Student: The target is a NUDIX domain-containing protein from Shimazuella, or possibly one domain of it: MQVLQTYHDVLWLPQPNKISEVLSSDLPPMEQITTVFGLITYKKQILLANLYRGWDLPGGHVEEGESLEETLVREVYEETKVIVEKPALIGYQQMEVLAEKPNEYRYPYPVSYQVHYHAKVRKICDFTGDQETTGRGFFTYEQVKGLENLQLRLGLISHILEKIV

The starting minibinder is: QPLYFGGMADFFTDLDENFNPNNEDDLLELIRYMIDKYGGKLTEEQLERMAQFLLRIVEKSKLDEESKKNLEKEIYSKKEEVLKKMQ

In silico complex, binder last:
Amino acid sequence: MQVLQTYHDVLWLPQPNKISEVLSSDLPPMEQITTVFGLITYKKQILLANLYRGWDLPGGHVEEGESLEETLVREVYEETKVIVEKPALIGYQQMEVLAEKPNEYRYPYPVSYQVHYHAKVRKICDFTGDQETTGRGFFTYEQVKGLENLQLRLGLISHILEKIV
Amino acid sequence: QPLYFGGMADFFTDLDENFNPNNEDDLLELIRYMIDKYGGKLTEEQLERMAQFLLRIVEKSKLDEESKKNLEKEIYSKKEEVLKKMQ
Repeated sequence: MQVLQTYHDVLWLPQPNKISEVLSSDLPPMEQITTVFGLITYKKQILLANLYRGWDLPGGHVEEGESLEETLVREVYEETKVIVEKPALIGYQQMEVLAEKPNEYRYPYPVSYQVHYHAKVRKICDFTGDQETTGRGFFTYEQVKGLENLQLRLGLISHILEKIV
Repeated sequence: QPLYFGGMADFFTDLDENFNPNNEDDLLELIRYMIDKYGGKLTEEQLERMAQFLLRIVEKSKLDEESKKNLEKEIYSKKEEVLKKMQ
């Protein structure tokens, strides 16, 4: 387990708070995992989906009856029409709420996790934009650094892009 | 401190499984939520960046031009309300 980067008092969580990017081959407790994200690589680039909120990693919420890997594969295909090789756990974002729990706070408390899987592209299928996703694309690390939605995941992204052969 | 407006929007929309980014009322609620909840915590420059983020969401929507203009007016109106409080 290795902490790559830590962020304090982000605005979208109750404050004080702490978000850590963590490399790990071990899953955190399943009941504290909210979301699975894919670090999908192709030619030293990362697959992004153009969602309503802009370019972001493909992923989604864990559903009952699915494994985390099944969730990842399904969400990546649904959002981008990309079929991936077998995913491997890389790590997670650990979100710690140090404040007292607000009544409206719906994530696991005081700690929740957004897990990140790496997978290589197996096949890039035809893409037609829909209500949820208007585009897909492969971005270099330099391009990703310019995207506001990716700023809290740059440690994980740079790690995987430097480690692939 | 990095800003993650996408995370702010997701926190709101995670609570509403029926959120439709091509529905004017749903976008209006998102705009009001983000600016009312976070606007007072931002610098003027950061507030401008939040407004631009919301304008991009409106631009990407499949709403007609009249609906888009209504939403844009709400963004600017709410931003001005926050700016007045900063004085």

Tutor: All the structures and binding effects here are computational predictions, with no experimental measurement behind them.

Student: What happens with N20→W + K37→R? The binder's loop residue N20 only grazes target Q131, while K37, in helix 2, forms a salt bridge with target E104.

Tutor: Predicted affinity decreases sharply, and the binder cannot be placed reliably. Arginine keeps the positive charge, so the bulky tryptophan is a natural suspect, but the pair leaves the cause open. The starting design remains the template.

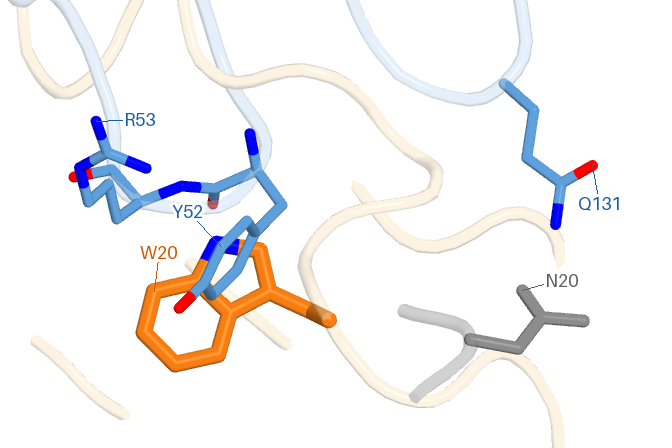
N20→W overlaid on the template's pose near target Y52, R53 and Q131, with the old side chain gray, the new one orange and target residues blue. The close-ups each come from a single predicted structure, whose polar contacts are dashed; a bond that most other predictions lack is treated as absent in the text.

Student: And D14→Y + F53→D? D14, in helix 1, hydrogen-bonds to target H61 and Y107, and the binder's F53, in helix 3, lies against the target's R53.

Tutor: This variant scores far below the template and has no dependable pose. Tyrosine may be too large to reproduce the aspartate's hydrogen bonds. Aspartate might seem a good partner for an arginine, but it gives up a broad hydrophobic ring. Either change could be responsible.

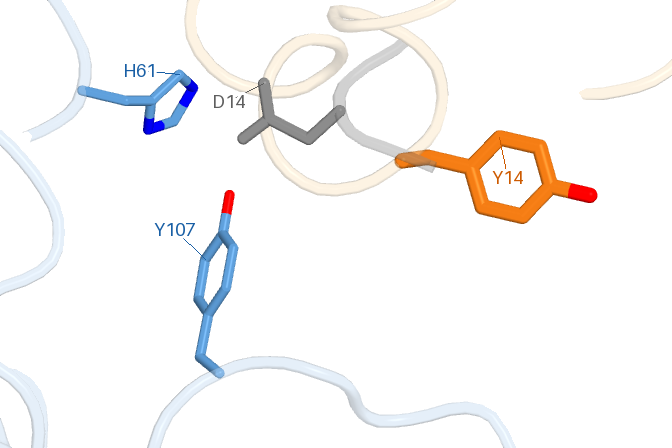
D14→Y overlaid on the template's pose, with target H61 and Y107.

Student: F11 in helix 1 rests against target Y105 and Y107. What does F11→L do?

Tutor: It is predicted to be severely damaging, leaving the binding mode uncertain. Leucine is still hydrophobic, so the two tyrosines probably need the size or flat aromatic face of phenylalanine.

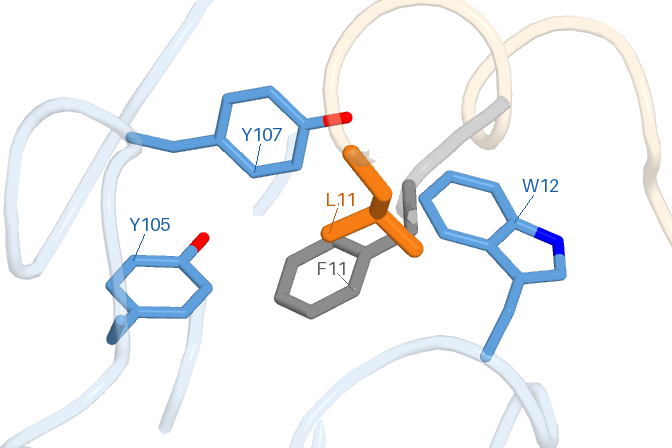
F11→L beside target W12, Y105 and Y107.

Student: What about F5→H + F11→V? That changes the same ring, along with F5 in helix 1, which contacts target E148.

Tutor: The pair is far inferior by the score, with no trustworthy placement. Valine is smaller than leucine and less suited to a helix, which fits a need for the ring at position 11. The histidine's share cannot be separated out.

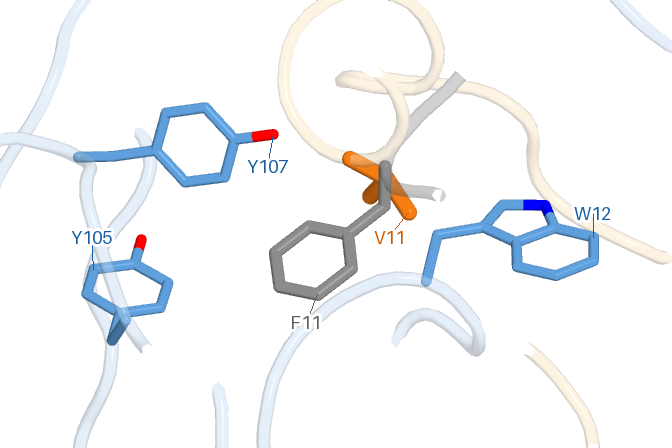
F11→V with target W12, Y105 and Y107.

Student: M8, also in helix 1, sits against target L11 and W12. How does M8→Q fare?

Tutor: Predicted affinity decreases, and the pose shifts. Q8 still touches target W12 but not L11. The binder's Y4 rearranges, losing its hydrogen bond to target D56 and gaining a backbone one to W12. A polar amide is probably a poorer match than methionine for this greasy patch.

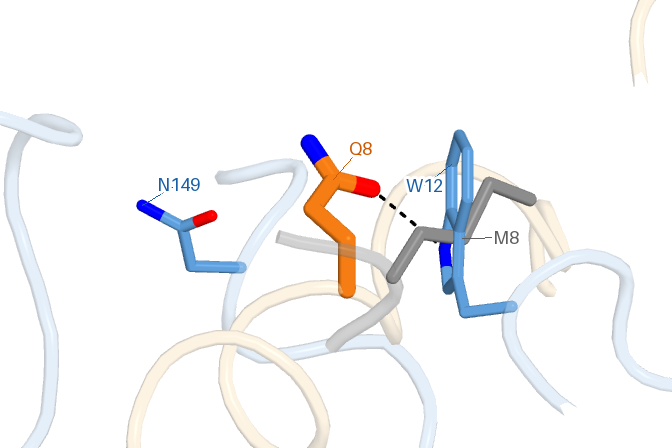
M8→Q near target W12 and N149, with the old binder overlaid on the new pose.

Student: The loop residue K62 just brushes target D130 and Q131. What comes of K62→R?

Tutor: It is predicted to be tolerated, with essentially no change. R62 lies against both residues and hydrogen-bonds to the backbone of D130, while the bond between binder Y4 and target D56 disappears. The gains and losses may cancel, and the template keeps lysine.

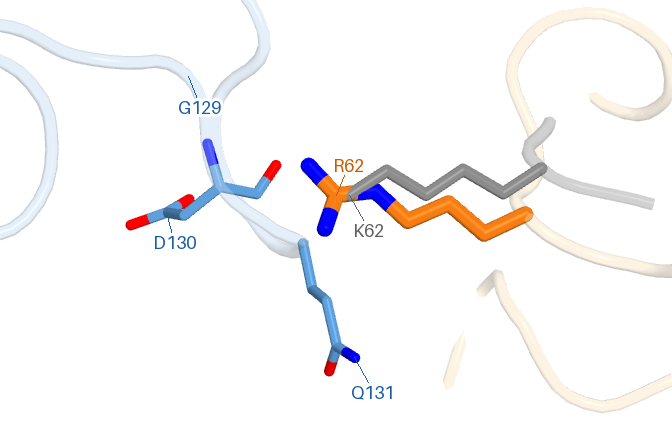
K62→R next to target G129, D130 and Q131.

Student: And K62→Y, at that same light contact with target D130 and Q131?

Tutor: Tyrosine is predicted to impair binding greatly, and no clear pose emerges. Since lysine and arginine both serve, this position may need a flexible, positive side chain near the acidic target loop.

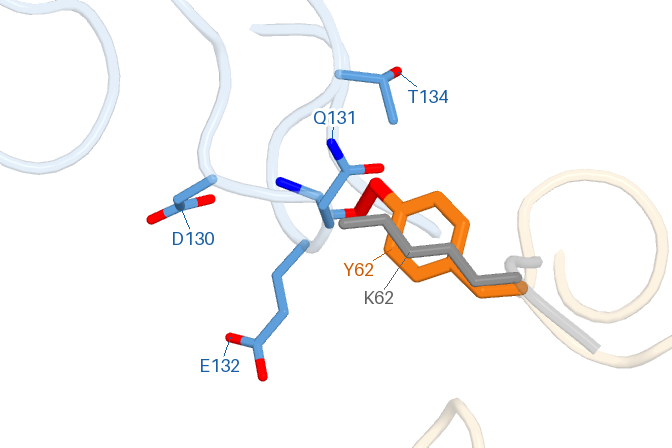
K62→Y with target D130, Q131, E132 and T134.

Student: What does F5→L do by itself, where the binder's ring meets target E148?

Tutor: Predicted affinity increases. L5 keeps that contact and adds a backbone hydrogen bond to E148. Binder F11 now reaches target W12, although binder R56 loses its salt bridge to E148 and Y4 its bond to target D56. The smaller side chain may let the start of helix 1 settle closer. This variant becomes the template.

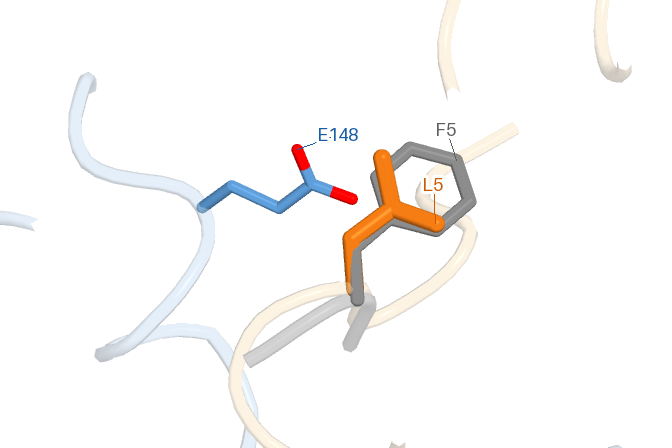
F5→L beside target E148.

Student: How about Y4→L + F19→G, both in loops? Y4 now touches target W12, Q151 and L152, with a backbone hydrogen bond to E148, and F19 leans on target Y52.

Tutor: The variant falls far below the template in score, and its position on the target is unresolved. Glycine removes the ring next to Y52 and loosens the loop, which could be costly, but this pair alone cannot assign the blame.

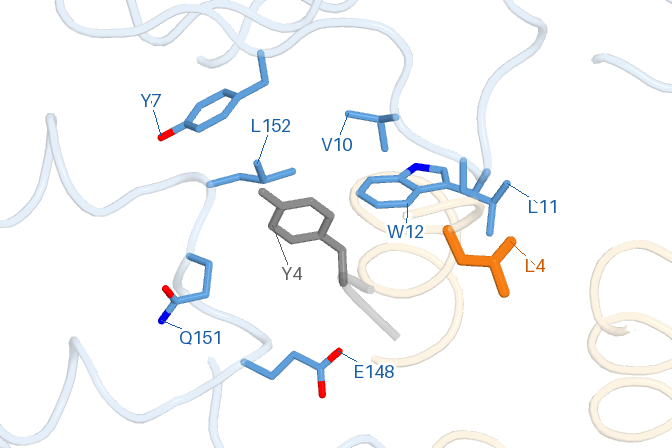
Y4→L overlaid on the template's pose, among target residues including W12, E148, Q151 and L152.

Student: What is predicted for M8→K + P21→R? In this template M8 contacts target W12, and the loop residue P21 contacts target Y52.

Tutor: They are predicted to be very damaging together, with no reliable complex. A charge at position 8 may suit the hydrophobic patch poorly, as glutamine seemed to. Losing proline could also disturb the loop's shape beside Y52.

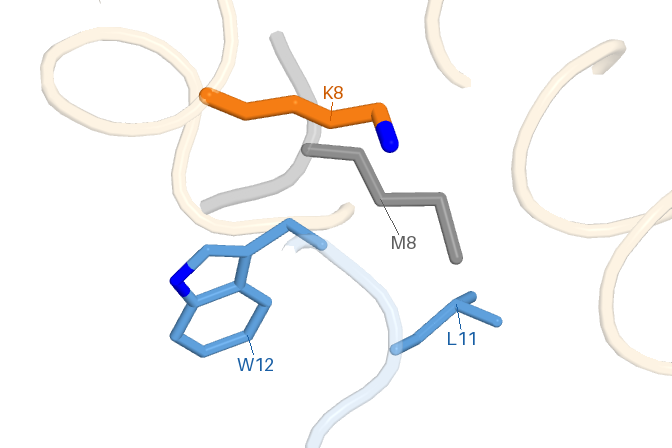
M8→K near target L11 and W12.

Student: Back in helix 3, what about F53→M, where the binder's ring lies against the target's R53?

Tutor: Predicted affinity drops steeply, and the pose becomes uncertain. An aromatic face can stack with arginine in a cation–π interaction, which neither methionine nor the earlier aspartate reproduces. That is a plausible reason, though the ring may also support the binder's own fold.

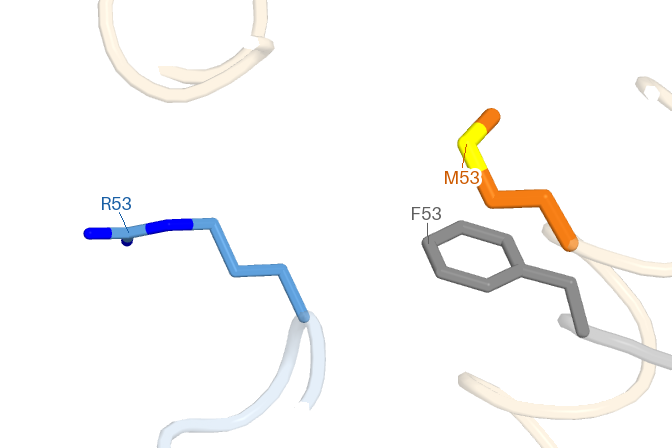
Binder F53→M beside target R53.

Student: G7 in helix 1 makes only faint contact with target W12. What does G7→N do?

Tutor: It is predicted to improve binding. N7 fits against target W12 and L152, apparently filling room that glycine leaves empty. Elsewhere, binder K60 gains a contact with target T134, while binder L5 and I57 lose theirs with target E148 and R53, respectively. The template now carries F5→L + G7→N.

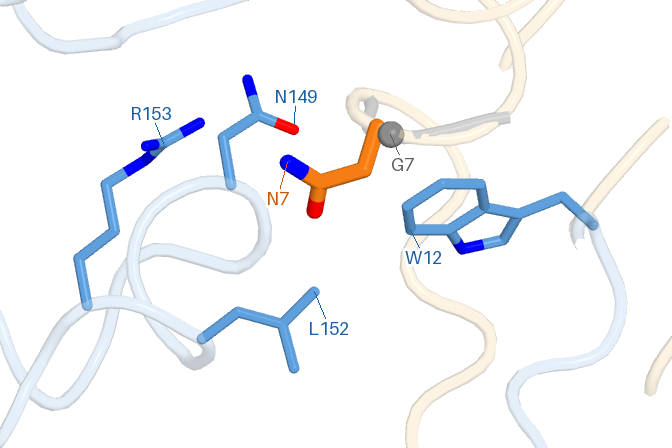
G7→N among target W12, N149, L152 and R153.

Student: Y4 now lies against target V10, Q151 and L152. What happens with Y4→L alone?

Tutor: It scores about level with the template and is not kept. L4 holds on to Q151 and L152 and makes a backbone hydrogen bond to target E148, but it lacks the V10 contact. The ring seems dispensable here. That points toward F19→G in the earlier pair, although the template has changed since then.

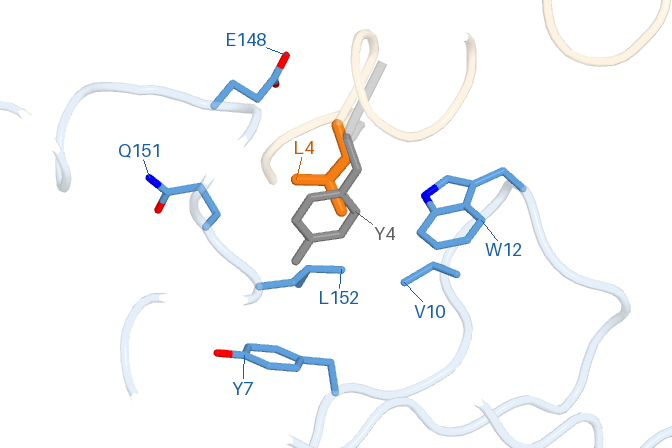
Y4→L with nearby target residues including V10, E148, Q151 and L152.

Student: E66 in helix 4 has no stable contact with the target. What about E66→A?

Tutor: Predicted affinity is essentially unchanged. Alanine makes no lasting contact either, and it suits a helix, so there is probably little to gain or lose. The template keeps E66.

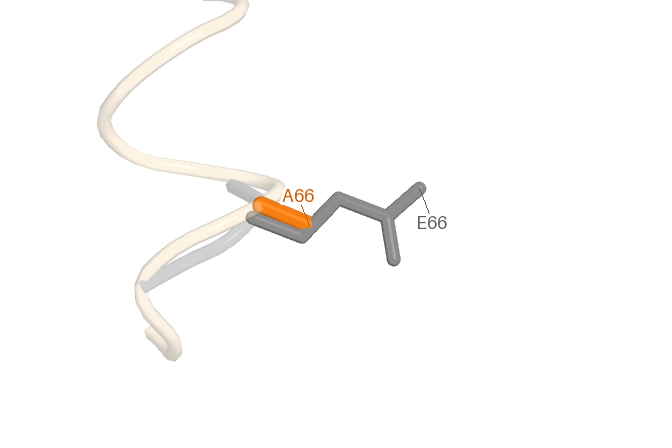
E66→A, with no target residue close enough to be drawn.

Student: And Y4→H + F19→L? Those positions contact target V10, Q151 and L152 on one hand, and target Y52 on the other.

Tutor: By the score this is much inferior, and no convincing pose is found. Both variants lacking F19 fare badly, suggesting that its ring matters beside Y52. But both also change position 4, and the more polar histidine may carry its own cost.

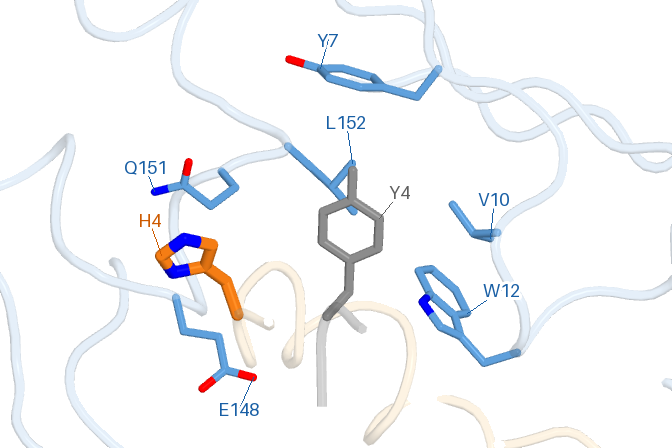
Y4→H overlaid on the template's pose, near target residues including V10, Q151 and L152.

Student: D10 in helix 1 lies against the target's R53 and forms a salt bridge with it. How does D10→T do?

Tutor: The replacement is predicted to be tolerated, with no real gain, so D10 stays. T10 still touches R53 without the charge pairing. Binder F11 gains a backbone hydrogen bond to target Y107 as binder D14 loses its bond to that residue. The salt bridge apparently contributes less than one might expect.

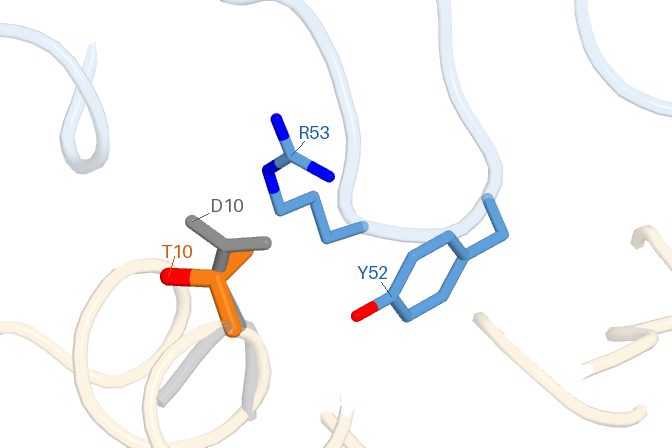
D10→T beside target Y52 and R53.

Student: What about Y4→L + L15→Q? Y4 touches target V10, Q151 and L152, while L15, in helix 1, touches target R106 and Y107.

Tutor: The combination is predicted to be advantageous and becomes the template. L4 contacts target W12, E148, Q151 and L152, with a backbone hydrogen bond to E148. Q15 keeps only the Y107 contact. Since Y4→L alone is neutral on the same template, the gain seems to need L15→Q, by itself or together with L4. Glutamine may suit a partly exposed spot, but its contacts do not explain the improvement.

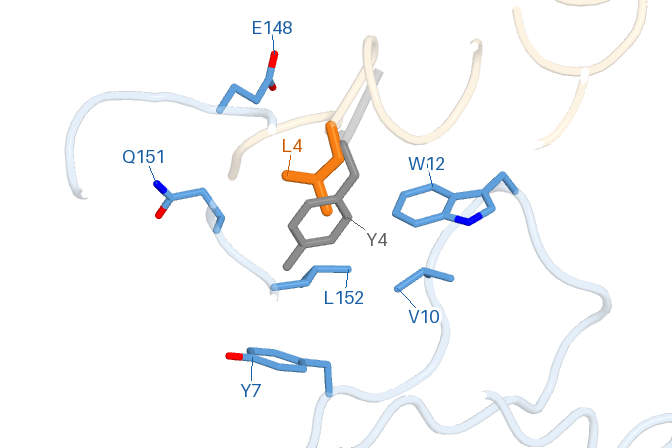
Y4→L among target residues including W12, E148, Q151 and L152.

Student: Which design is best overall?

Tutor: The one carrying Y4→L + F5→L + G7→N + L15→Q, which scores far above the start and has a confidently predicted interface: QPLLLGNMADFFTDQDENFNPNNEDDLLELIRYMIDKYGGKLTEEQLERMAQFLLRIVEKSKLDEESKKNLEKEIYSKKEEVLKKMQ

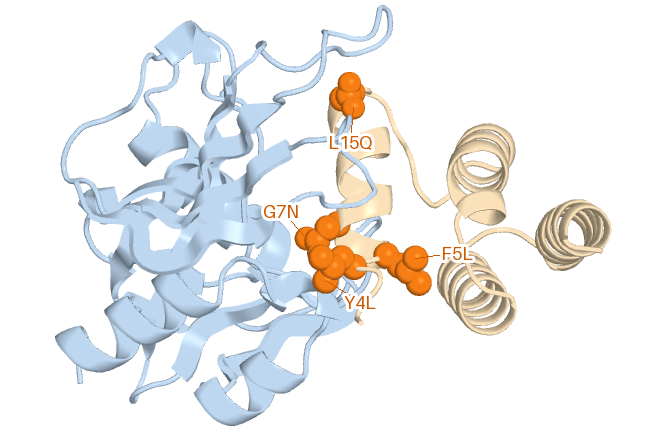
The whole final complex, with the target pale blue, the binder pale orange and the side chains that differ from the start as orange spheres.

Student: So what does this target want from a binder?

Tutor: The predictions favor an interface built around helix 1, with aromatic rings at key points. The clearest cases are binder F11, against target W12, L13, Y105 and Y107, and binder F53, against target R53. At both, even another hydrophobic residue is predicted to impair binding severely. Hydrophobic M8 is favored beside target L11 and W12.

Near the binder's N-terminus, the predictions favor leucine at 5 and asparagine at 7, which in the final model touches target W12 and hydrogen-bonds to the backbone of N149. Position 4 accepts leucine or tyrosine, and glutamine at 15 is favored alongside L4.

Binder F19 and P21 beside target Y52, and binder D14 with its hydrogen bonds to target H61 and Y107, look worth keeping, though they are only changed in pairs. Binder T13 and K60 add hydrogen bonds to target Y52 and N50, respectively, but are untested. There is some freedom at binder positions 10 and 66.

The predictions argue against giving up the rings at binder positions 11 and 53, putting a polar side chain at 8, or trading the flexible positive residue at 62 for tyrosine.